# Substitutions in a minibinder against a cytoplasmic protein

Target, a cytoplasmic protein or possibly one domain of it: MTTYIALLRGINVGGKNVIKMVDLKKVFEAMGLSDVQTYIQSGNVLFKSNEQEESLRNRLEHQIEATFGFSVTVVLRTSAELQQLISDYPFSEEETAAAAEGSDFESQYVALLTHEPLKEKIVSLDTYANTNNQFQIIGRDVFLLLHQSIRNSQLANNLYKLGVPATMRNWKTISKIAALAKTKET

Starting binder: EESPEERLFRLLERYIEEFRRVASSSSSPSEKESELELLYLAFDSQLSDPVDEAEFDAIMEALIDQL

Backbone model:
């Protein structure tokens, strides 16, 4: 049994796409997934399964739409992949401290992609990067270091141009999810 | 002084209003999806404490009825 984390995109905001976590948990359990645990309203679900990622993602997206009546992008990671993501964090403590200085906004984000983006898309994205908007891509994970609110980041606003389904979380959330996933390794 | 509950209500009210404004704009579906995700992340960054799920749901229901 593999410990997976499902990360849902764009739920529970703006009076649309409302999914209660108790109902989301029931959907996963009804699909036969075991050890289901939700974490916060942004739609992070830990569970165990022997299914392969692409088949599982397609099943989840279908069942979620069938149950709640709207399409939701689902990104999957294994616990091992999240541990590697934490270990691979590309920005130094000095860089992260500089980005966080004097700010009320989070500076560290990760966009989790379903697939590796095409190299030509990455090159195009680099045109939005500067000293206050940095990114690094490792496999399917895009690490952002921002000196301003993410809403005001030209880099973040253009990430969708990578052309790969994705969802984004701040670093504190990803770190907490990775820690929770590790506790499920028995 | 603003209580944690009053702060959460004010922040949620603002983000629901902005969410609806972006969702109703003339932007393409892909641009809207991206903008709405970033709107949520900026809202989330303003939270100082973990949000109780039942309290979040109750406030969302109240705001949807008002807006």
């Amino acid at each position: 049994m593999t410990t997976y984390i499902a990360l849902l995109r764009g739920i529970n905001v703006g009076g649309k796409n409302v999914i209660k976590m108790v109902d989301l948990k029931k959907v996963f359990e009804a699909m036969g997934l075991s050890d289901v645990q939700t974490y916060i309203q942004s739609g992070n679900v830990l569970f165990k399964s022997n299914e392969q990622e692409e088949s599982l993602r397609n099943r989840l997206e279908h069942q979620i739409e069938a149950t709640f009546g709207f399409s939701v992008t689902v990104v999957l990671r294994t616990s091992a992949e999240l541990q590697q993501l934490i270990s691979d964090y590309p920005f130094s403590e000095e860089e992260t401290a500089a980005a966080a200085e004097g700010s009320d906004f989070e500076s560290q984000y990760v966009a989790l992609l379903t697939h590796e983006p095409l190299k030509e898309k990455i090159v195009s994205l680099d045109t939005y990067a500067n000293t206050n908007n940095q990114f690094q891509i490792i496999g399917r994970d895009v690490f952002l270091l921002l000196h301003q609110s993410i809403r005001n980041s030209q880099l973040a606003n253009n990430l969708y141009k990578l052309g790969v389904p994705a969802t984004m979380r701040n670093w504190k959330t990803i770190s907490k999810i990775a820690a929770l996933a590790k506790t499920k390794e028995t | 002084e603003e209580s944690p509950e009053e702060r959460l209500f004010r922040l949620l009210e603002r983000y629901i209003e902005e969410f609806r404004r972006v969702a109703s704009s003339s932007s393409s579906p892909s641009e809207k999806e991206s903008e709405l995700e970033l709107l949520y992340l900026a809202f989330d960054s303003q939270l100082s404490d973990p949000v109780d799920e039942a309290e979040f749901d109750a406030i969302m229901e109240a705001l949807i009825d008002q807006l």

All structures and binding effects described here were computed, not measured in a laboratory.

## The C-terminal half of binder helix 2

Step 1 changed Asp44, which hydrogen-bonded to target Asn170, to Glu. With this substitution, predicted binding improved, and the variant became the parent sequence. Glu44 lay against target Ile40 and hydrogen-bonded to target Ser42, while the binder's following loop picked up target Lys172 and Lys176. The extra methylene probably let the carboxylate reach a better site.

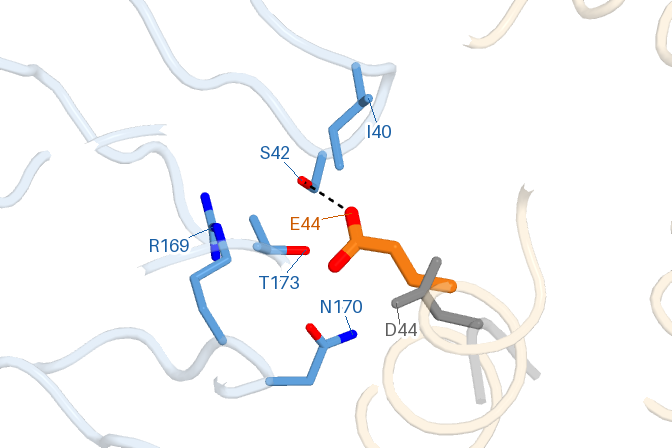
Asp44 to Glu near target Ile40, Ser42 and Asn170, with the old side chain gray, the new one orange and target residues blue. Throughout, dashed lines are the polar contacts of just the one model drawn; only those that persist from model to model count as bonds in the text.

Step 2 changed Leu41, nestled among target Tyr109, Ile150, Met168 and Arg169, to Phe. The outcome was a predicted loss of binding. Of those partners, Phe41 kept only Met168, suggesting that a flat, rigid ring fitted the site less well than a branched aliphatic chain.

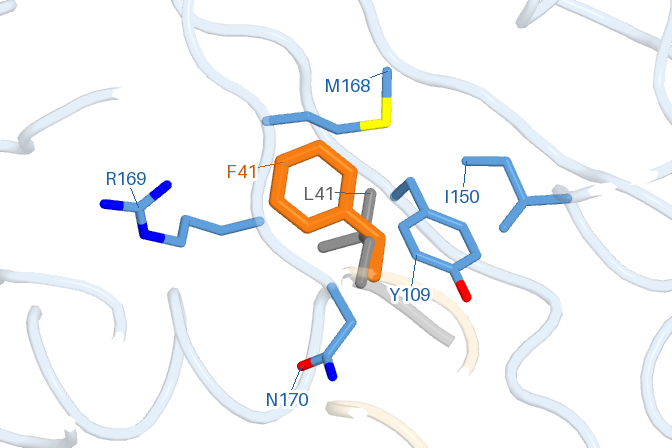
Leu41 to Phe, with target Tyr109, Ile150, Met168 and Arg169.

## Binder helix 3 at target Gln41

Step 3 changed Glu53 to Arg. The glutamate had rested on target Met21 and Gln41 and hydrogen-bonded to the backbone of target Ile40. Against the parent sequence, the variant was predicted to be a far poorer binder. It could not be placed reliably on the target, so its contacts were unknown. A long, positive hydrogen-bond donor was plausibly a bad replacement for an acceptor facing the target backbone.

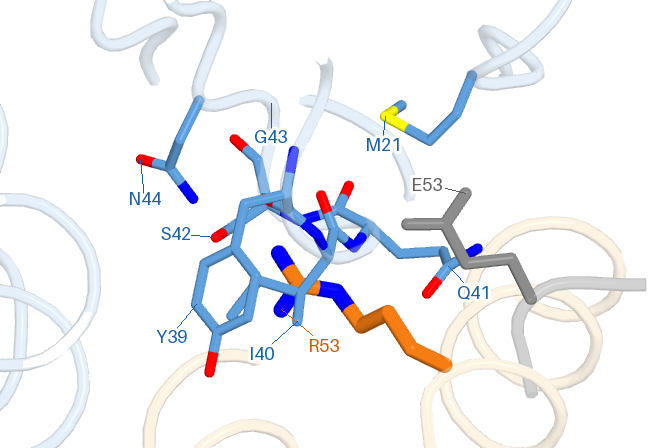
Glu53 to Arg, laid onto the parent's pose, with target Met21, Ile40 and Gln41.

Step 4 changed the same Glu53 to Asn. In the prediction, this variant underperformed the parent sequence. Asn53 hydrogen-bonded to target Gln41 but no longer reached Met21 or the Ile40 backbone, and binder Glu44 lost its contacts with target Ile40 and Ser42. Together with step 3, this suggested that the position needed glutamate's combination of length and negative charge.

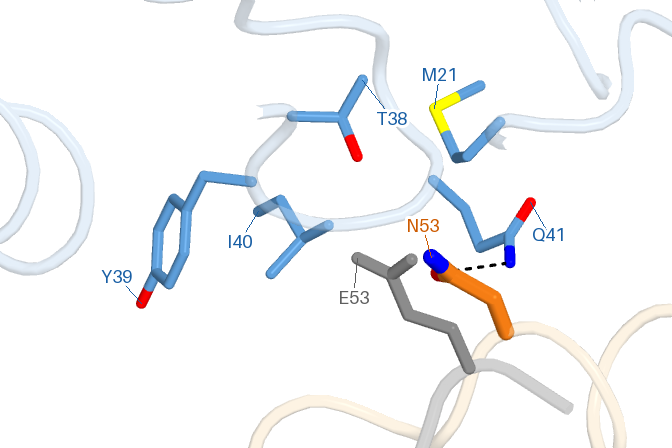
Glu53 to Asn, with target Met21, Ile40 and Gln41.

## Along binder helix 2

Step 5 combined Leu36 to Lys with Leu41 to Phe. Leu36 had only grazed target Val13, while Leu41 occupied the site by target Tyr109 and Ile150. With the pair, modelled binding weakened. The binder shifted, Lys36 found no stable partner, and Phe41 lay against target Arg9, Ala166, Thr167 and Met168. Phe41 alone had already been unfavorable, so the lysine's share was unclear.

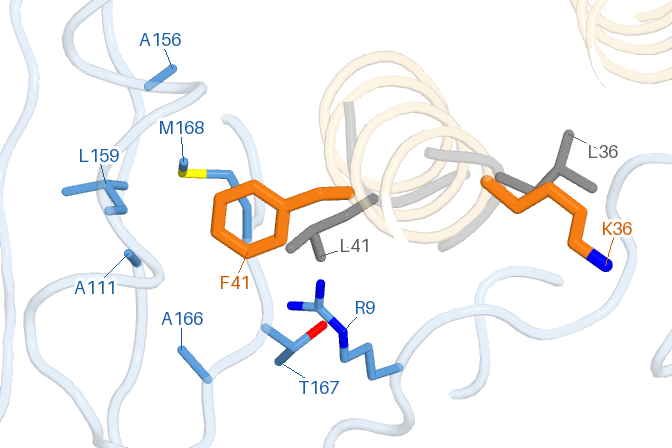
Leu41 to Phe and Leu36 to Lys, with the old binder laid onto the new pose near target Arg9, Thr167 and Met168.

Step 6 made the substitutions Leu41 to Phe, Ser48 to Gln and Ile64 to Leu. Leu41 sat in the same site, Ser48 had no lasting target contact, and Ile64 brushed target Gly14 and Gly15. The computed outcome was a loss of binding. Leu64 settled more closely on the glycines and Gln48 just reached target Lys172, but Phe41 again kept only Met168. As in step 2, the ring was the likely liability.

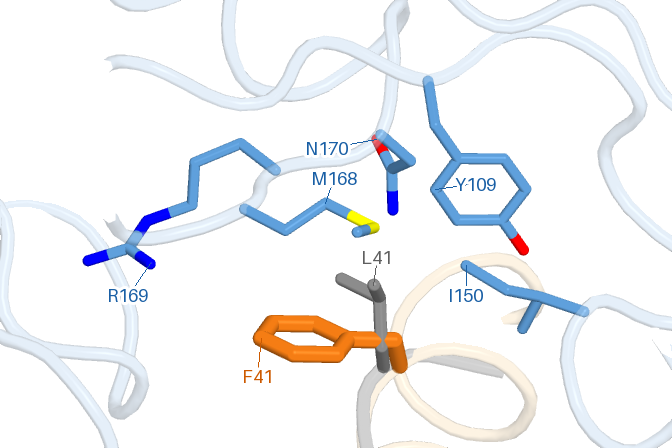
Leu41 to Phe, with target Tyr109, Ile150 and Met168.

Step 7 changed Ser34, which hydrogen-bonded to target Asn157, to Gln, and Ser45, which touched target Glu106, to Ala. The result was predicted to be a better binder and became the parent sequence. Gln34 lay along Asn157, bonding to both its side chain and its backbone. Ala45 touched target Glu106 and Asn170, and its backbone bonded to target Lys172. Glutamine's reach may have helped, as may the greater helix propensity of both new residues, but neither was tested alone.

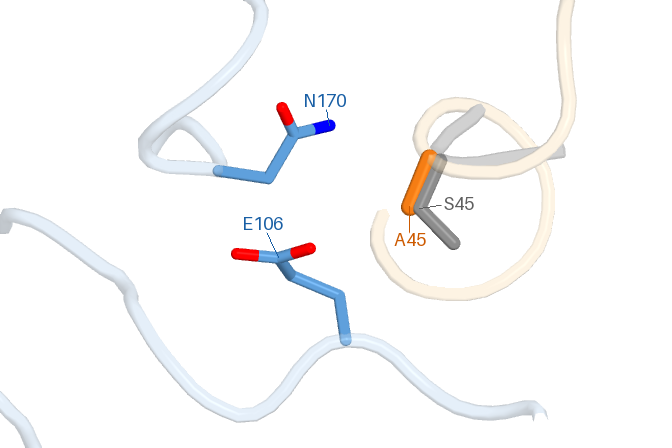
Ser45 to Ala, with target Glu106 and Asn170.

Step 8 changed Phe19 in helix 1 to Asp, and Tyr40 to Leu. Phe19 had covered target Val13 and Gly14, while Tyr40 leaned on target Ser42 and hydrogen-bonded to its backbone. This set was predicted to fall far below the parent sequence. Asp19 still met Val13 and Gly14, but put a charge against nonpolar surface. Leu40, lacking a hydroxyl, lost Ser42 and only skimmed target Ile11 and Val13. Either substitution could have caused the drop.

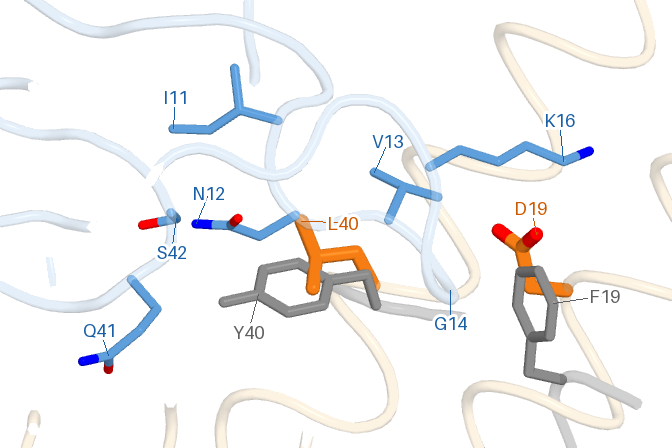
Phe19 to Asp and Tyr40 to Leu, with target Val13, Gly14 and Ser42.

## Around target Arg151

Step 9 changed Leu39, which lay on target Arg151, to Ala, and Phe56, which lay on target Gln41, to Tyr. With these substitutions, predicted binding held about steady, and the parent sequence was kept. Both new residues retained the old partners. Apparently leucine's bulk was dispensable, and the added hydroxyl found no hydrogen bond on the target.

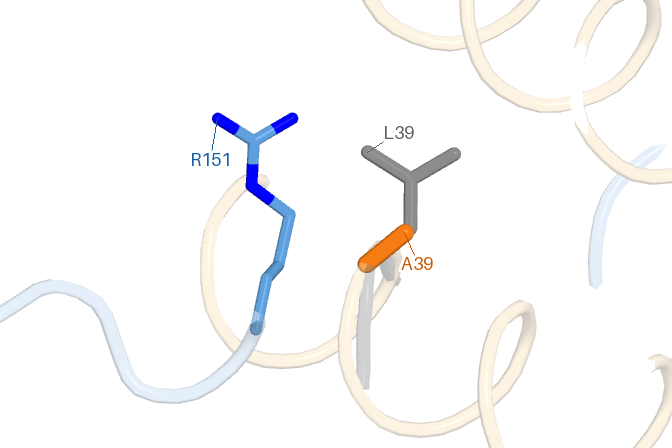
Leu39 to Ala, with target Arg151.

Step 10 combined Leu38 to Phe, Leu39 to Ala and Ala42 to Glu. All three old residues touched target Arg151, and Leu38 also met target Ile150 and Asn157. The outcome was a predicted gain in binding, and all three substitutions were carried forward. Phe38 kept leucine's partners and added target Ala156, while Ala39 stayed on Arg151. Glu42 spread across target Phe105, Ile150 and Arg151, hydrogen-bonding to Ser149 and the Ile150 backbone. Since Ala39 had been part of a neutral pair, fuller coverage by positions 38 and 42 was the likelier explanation.

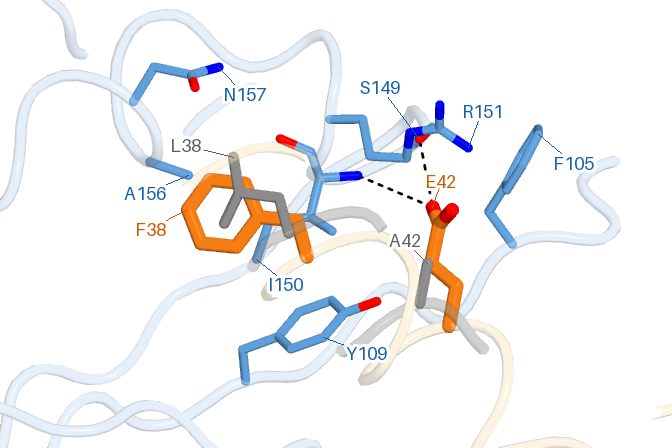
Leu38 to Phe and Ala42 to Glu, with target Phe105, Ser149, Ile150, Arg151 and Ala156.

## The edges of the interface

Step 11 changed Phe19, then lying over target Val13, Gly14 and Gly15, to Tyr, and the uninvolved loop residue Ser48 to Gln. Against the parent sequence, the variant was predicted to be an essentially unchanged binder and was not adopted. Tyr19 stayed on Gly14 and bonded to the Gly15 backbone but left Val13, perhaps an even trade. Gln48 made no lasting contact.

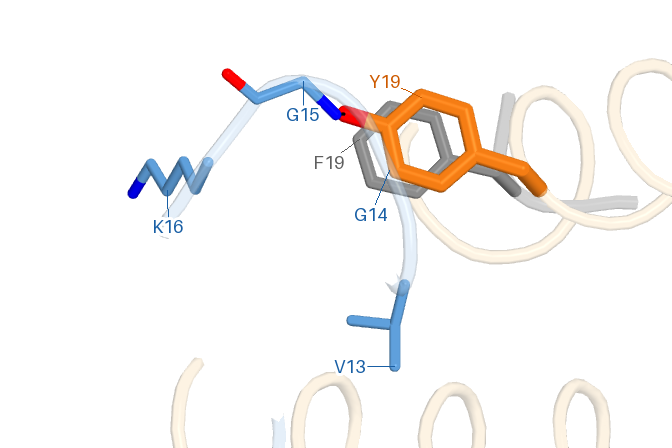
Phe19 to Tyr, with target Val13, Gly14 and Gly15.

Step 12 changed Glu33 to Ile and Ser48 to Gln. Neither old residue held a persistent target contact in the parent sequence. The set roughly matched the parent in predicted binding and was left behind. Neither new side chain engaged the target, which probably explained the indifference.

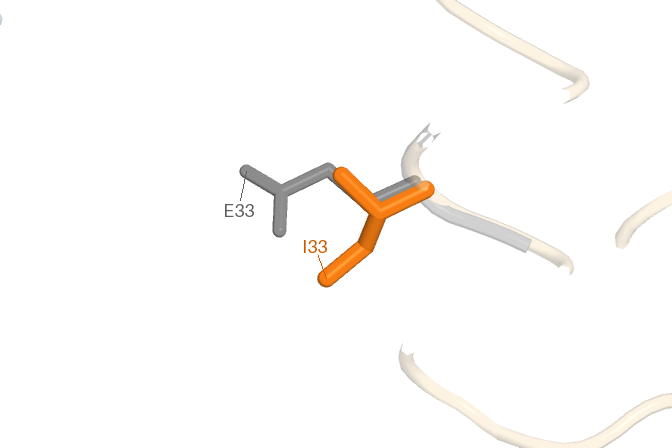
Glu33 to Ile, with no target residue close enough to be drawn.

## The central helix and the target's glycine-rich loop

Step 13 changed Ala39, against target Arg151, to Phe, and Glu44 to Asp. Glu44 had touched target Ile40 and hydrogen-bonded to target Ser42 and Thr173. With this pair, predicted binding weakened sharply. Asp44 kept only Thr173, and Phe39 gained no partner beyond Arg151. The shorter acid was a likely cause, in line with step 1, although crowding by Phe39 could not be excluded.

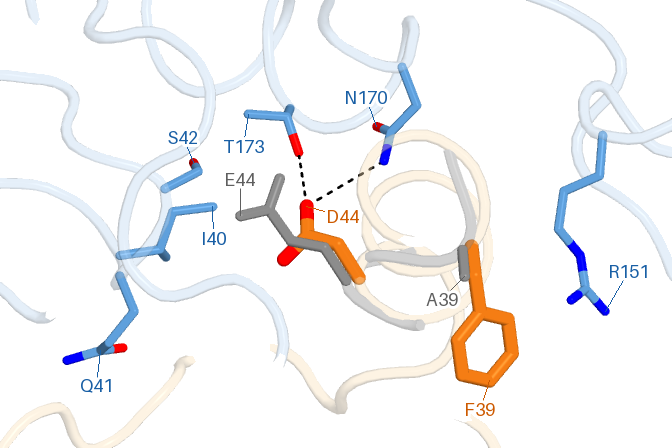
Glu44 to Asp and Ala39 to Phe, with target Ile40, Ser42, Arg151 and Thr173.

Step 14 changed Glu42 to Lys and Ile64 to Tyr. Glu42 had engaged target Phe105, Ser149, Ile150 and Arg151, and Ile64 had rested on target Gly14 and Gly15. The modelled outcome was a gain in binding, and this variant became the parent sequence. Lys42 kept the Ser149 hydrogen bond and lay against Arg151 despite their like charges, but lost the other partners. Tyr64 stretched over target Asn12 through Gly15 and Val18, bonding to the Asn12 backbone. Glycines leave backbone open to a flat ring, so the tyrosine plausibly drove the gain, though it was not tested alone.

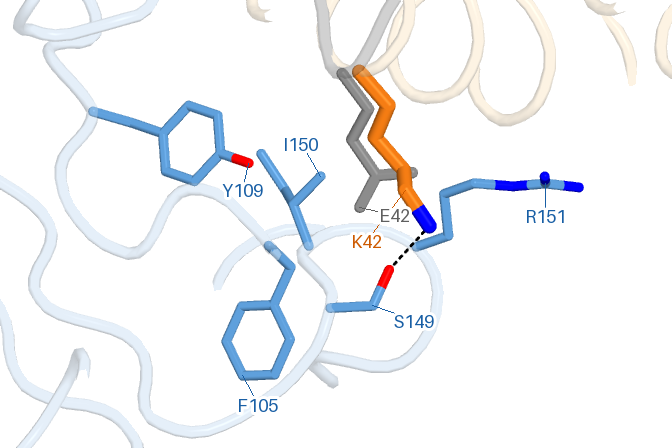
Glu42 to Lys, with target Ser149, Ile150 and Arg151.

Step 15 changed Leu41 to Phe in this new background. The leucine touched target Tyr109, Met168 and Arg169, and its backbone bonded to target Asn170. Against the parent sequence, the variant was predicted to be a far poorer binder. The pose moved, Phe41 ended up on target Arg9, Thr167 and Met168, and binder Glu18 lost its salt bridge to target Arg151. The ring seemed unable to take leucine's place without displacing the binder.

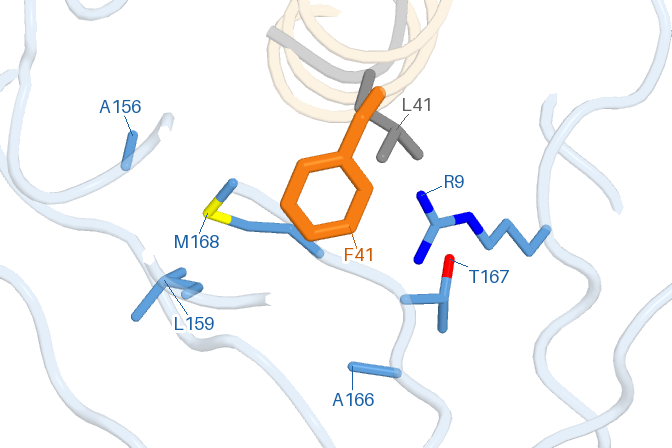
Leu41 to Phe, with the old binder laid onto the new pose near target Arg9, Thr167 and Met168.

## The final interface

The best design came from step 14. It carried Gln34, Phe38, Ala39, Lys42, Glu44, Ala45 and Tyr64, and was predicted to bind far better than the starting binder, with a confidently modelled interface.

Final binder: EESPEERLFRLLERYIEEFRRVASSSSSPSEKEQELEFAYLKFEAQLSDPVDEAEFDAIMEALYDQL

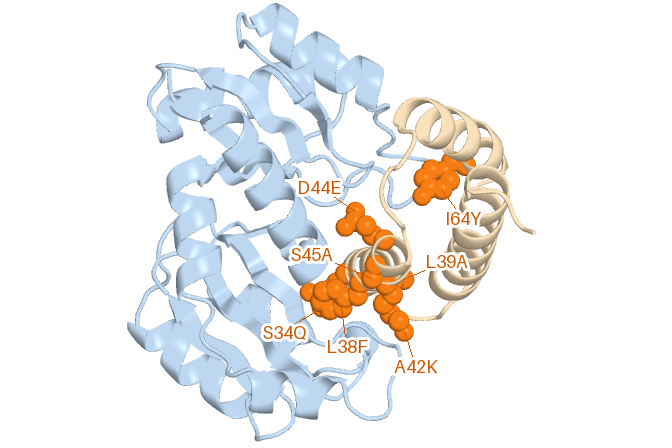
The final complex, with the target pale blue, the binder pale orange and side chains that differ from the start as orange spheres.

The clearest preferences in the predictions were for binder Leu41 against target Tyr109 and Met168, Glu44 reaching target Ser42 and Thr173, and Glu53 along target Thr38 to Gln41. They disfavored Phe at 41, the shorter Asp at 44, and Arg or Asn at 53.

Combined substitutions gave less certain support to Gln34 on target Asn157, a small Ala45, Phe38 by target Ile150, and a long polar side chain of either charge at 42 bonding to target Ser149. The predictions also favored aromatic rings along the target's Asn12 to Gly15 loop, with Phe or Tyr at 19 and Tyr at 40 and 64. They argued against pairing Asp19 with Leu40.

Untested binder acids completed the modelled interface with salt bridges: Glu18 and Glu35 to target Arg151, Glu37 to Arg9, Asp49 to Lys176 and Glu61 to Lys20. Alanine appeared sufficient at 39, and the substitutions tried at 33, 48 and 56 offered no evident benefit.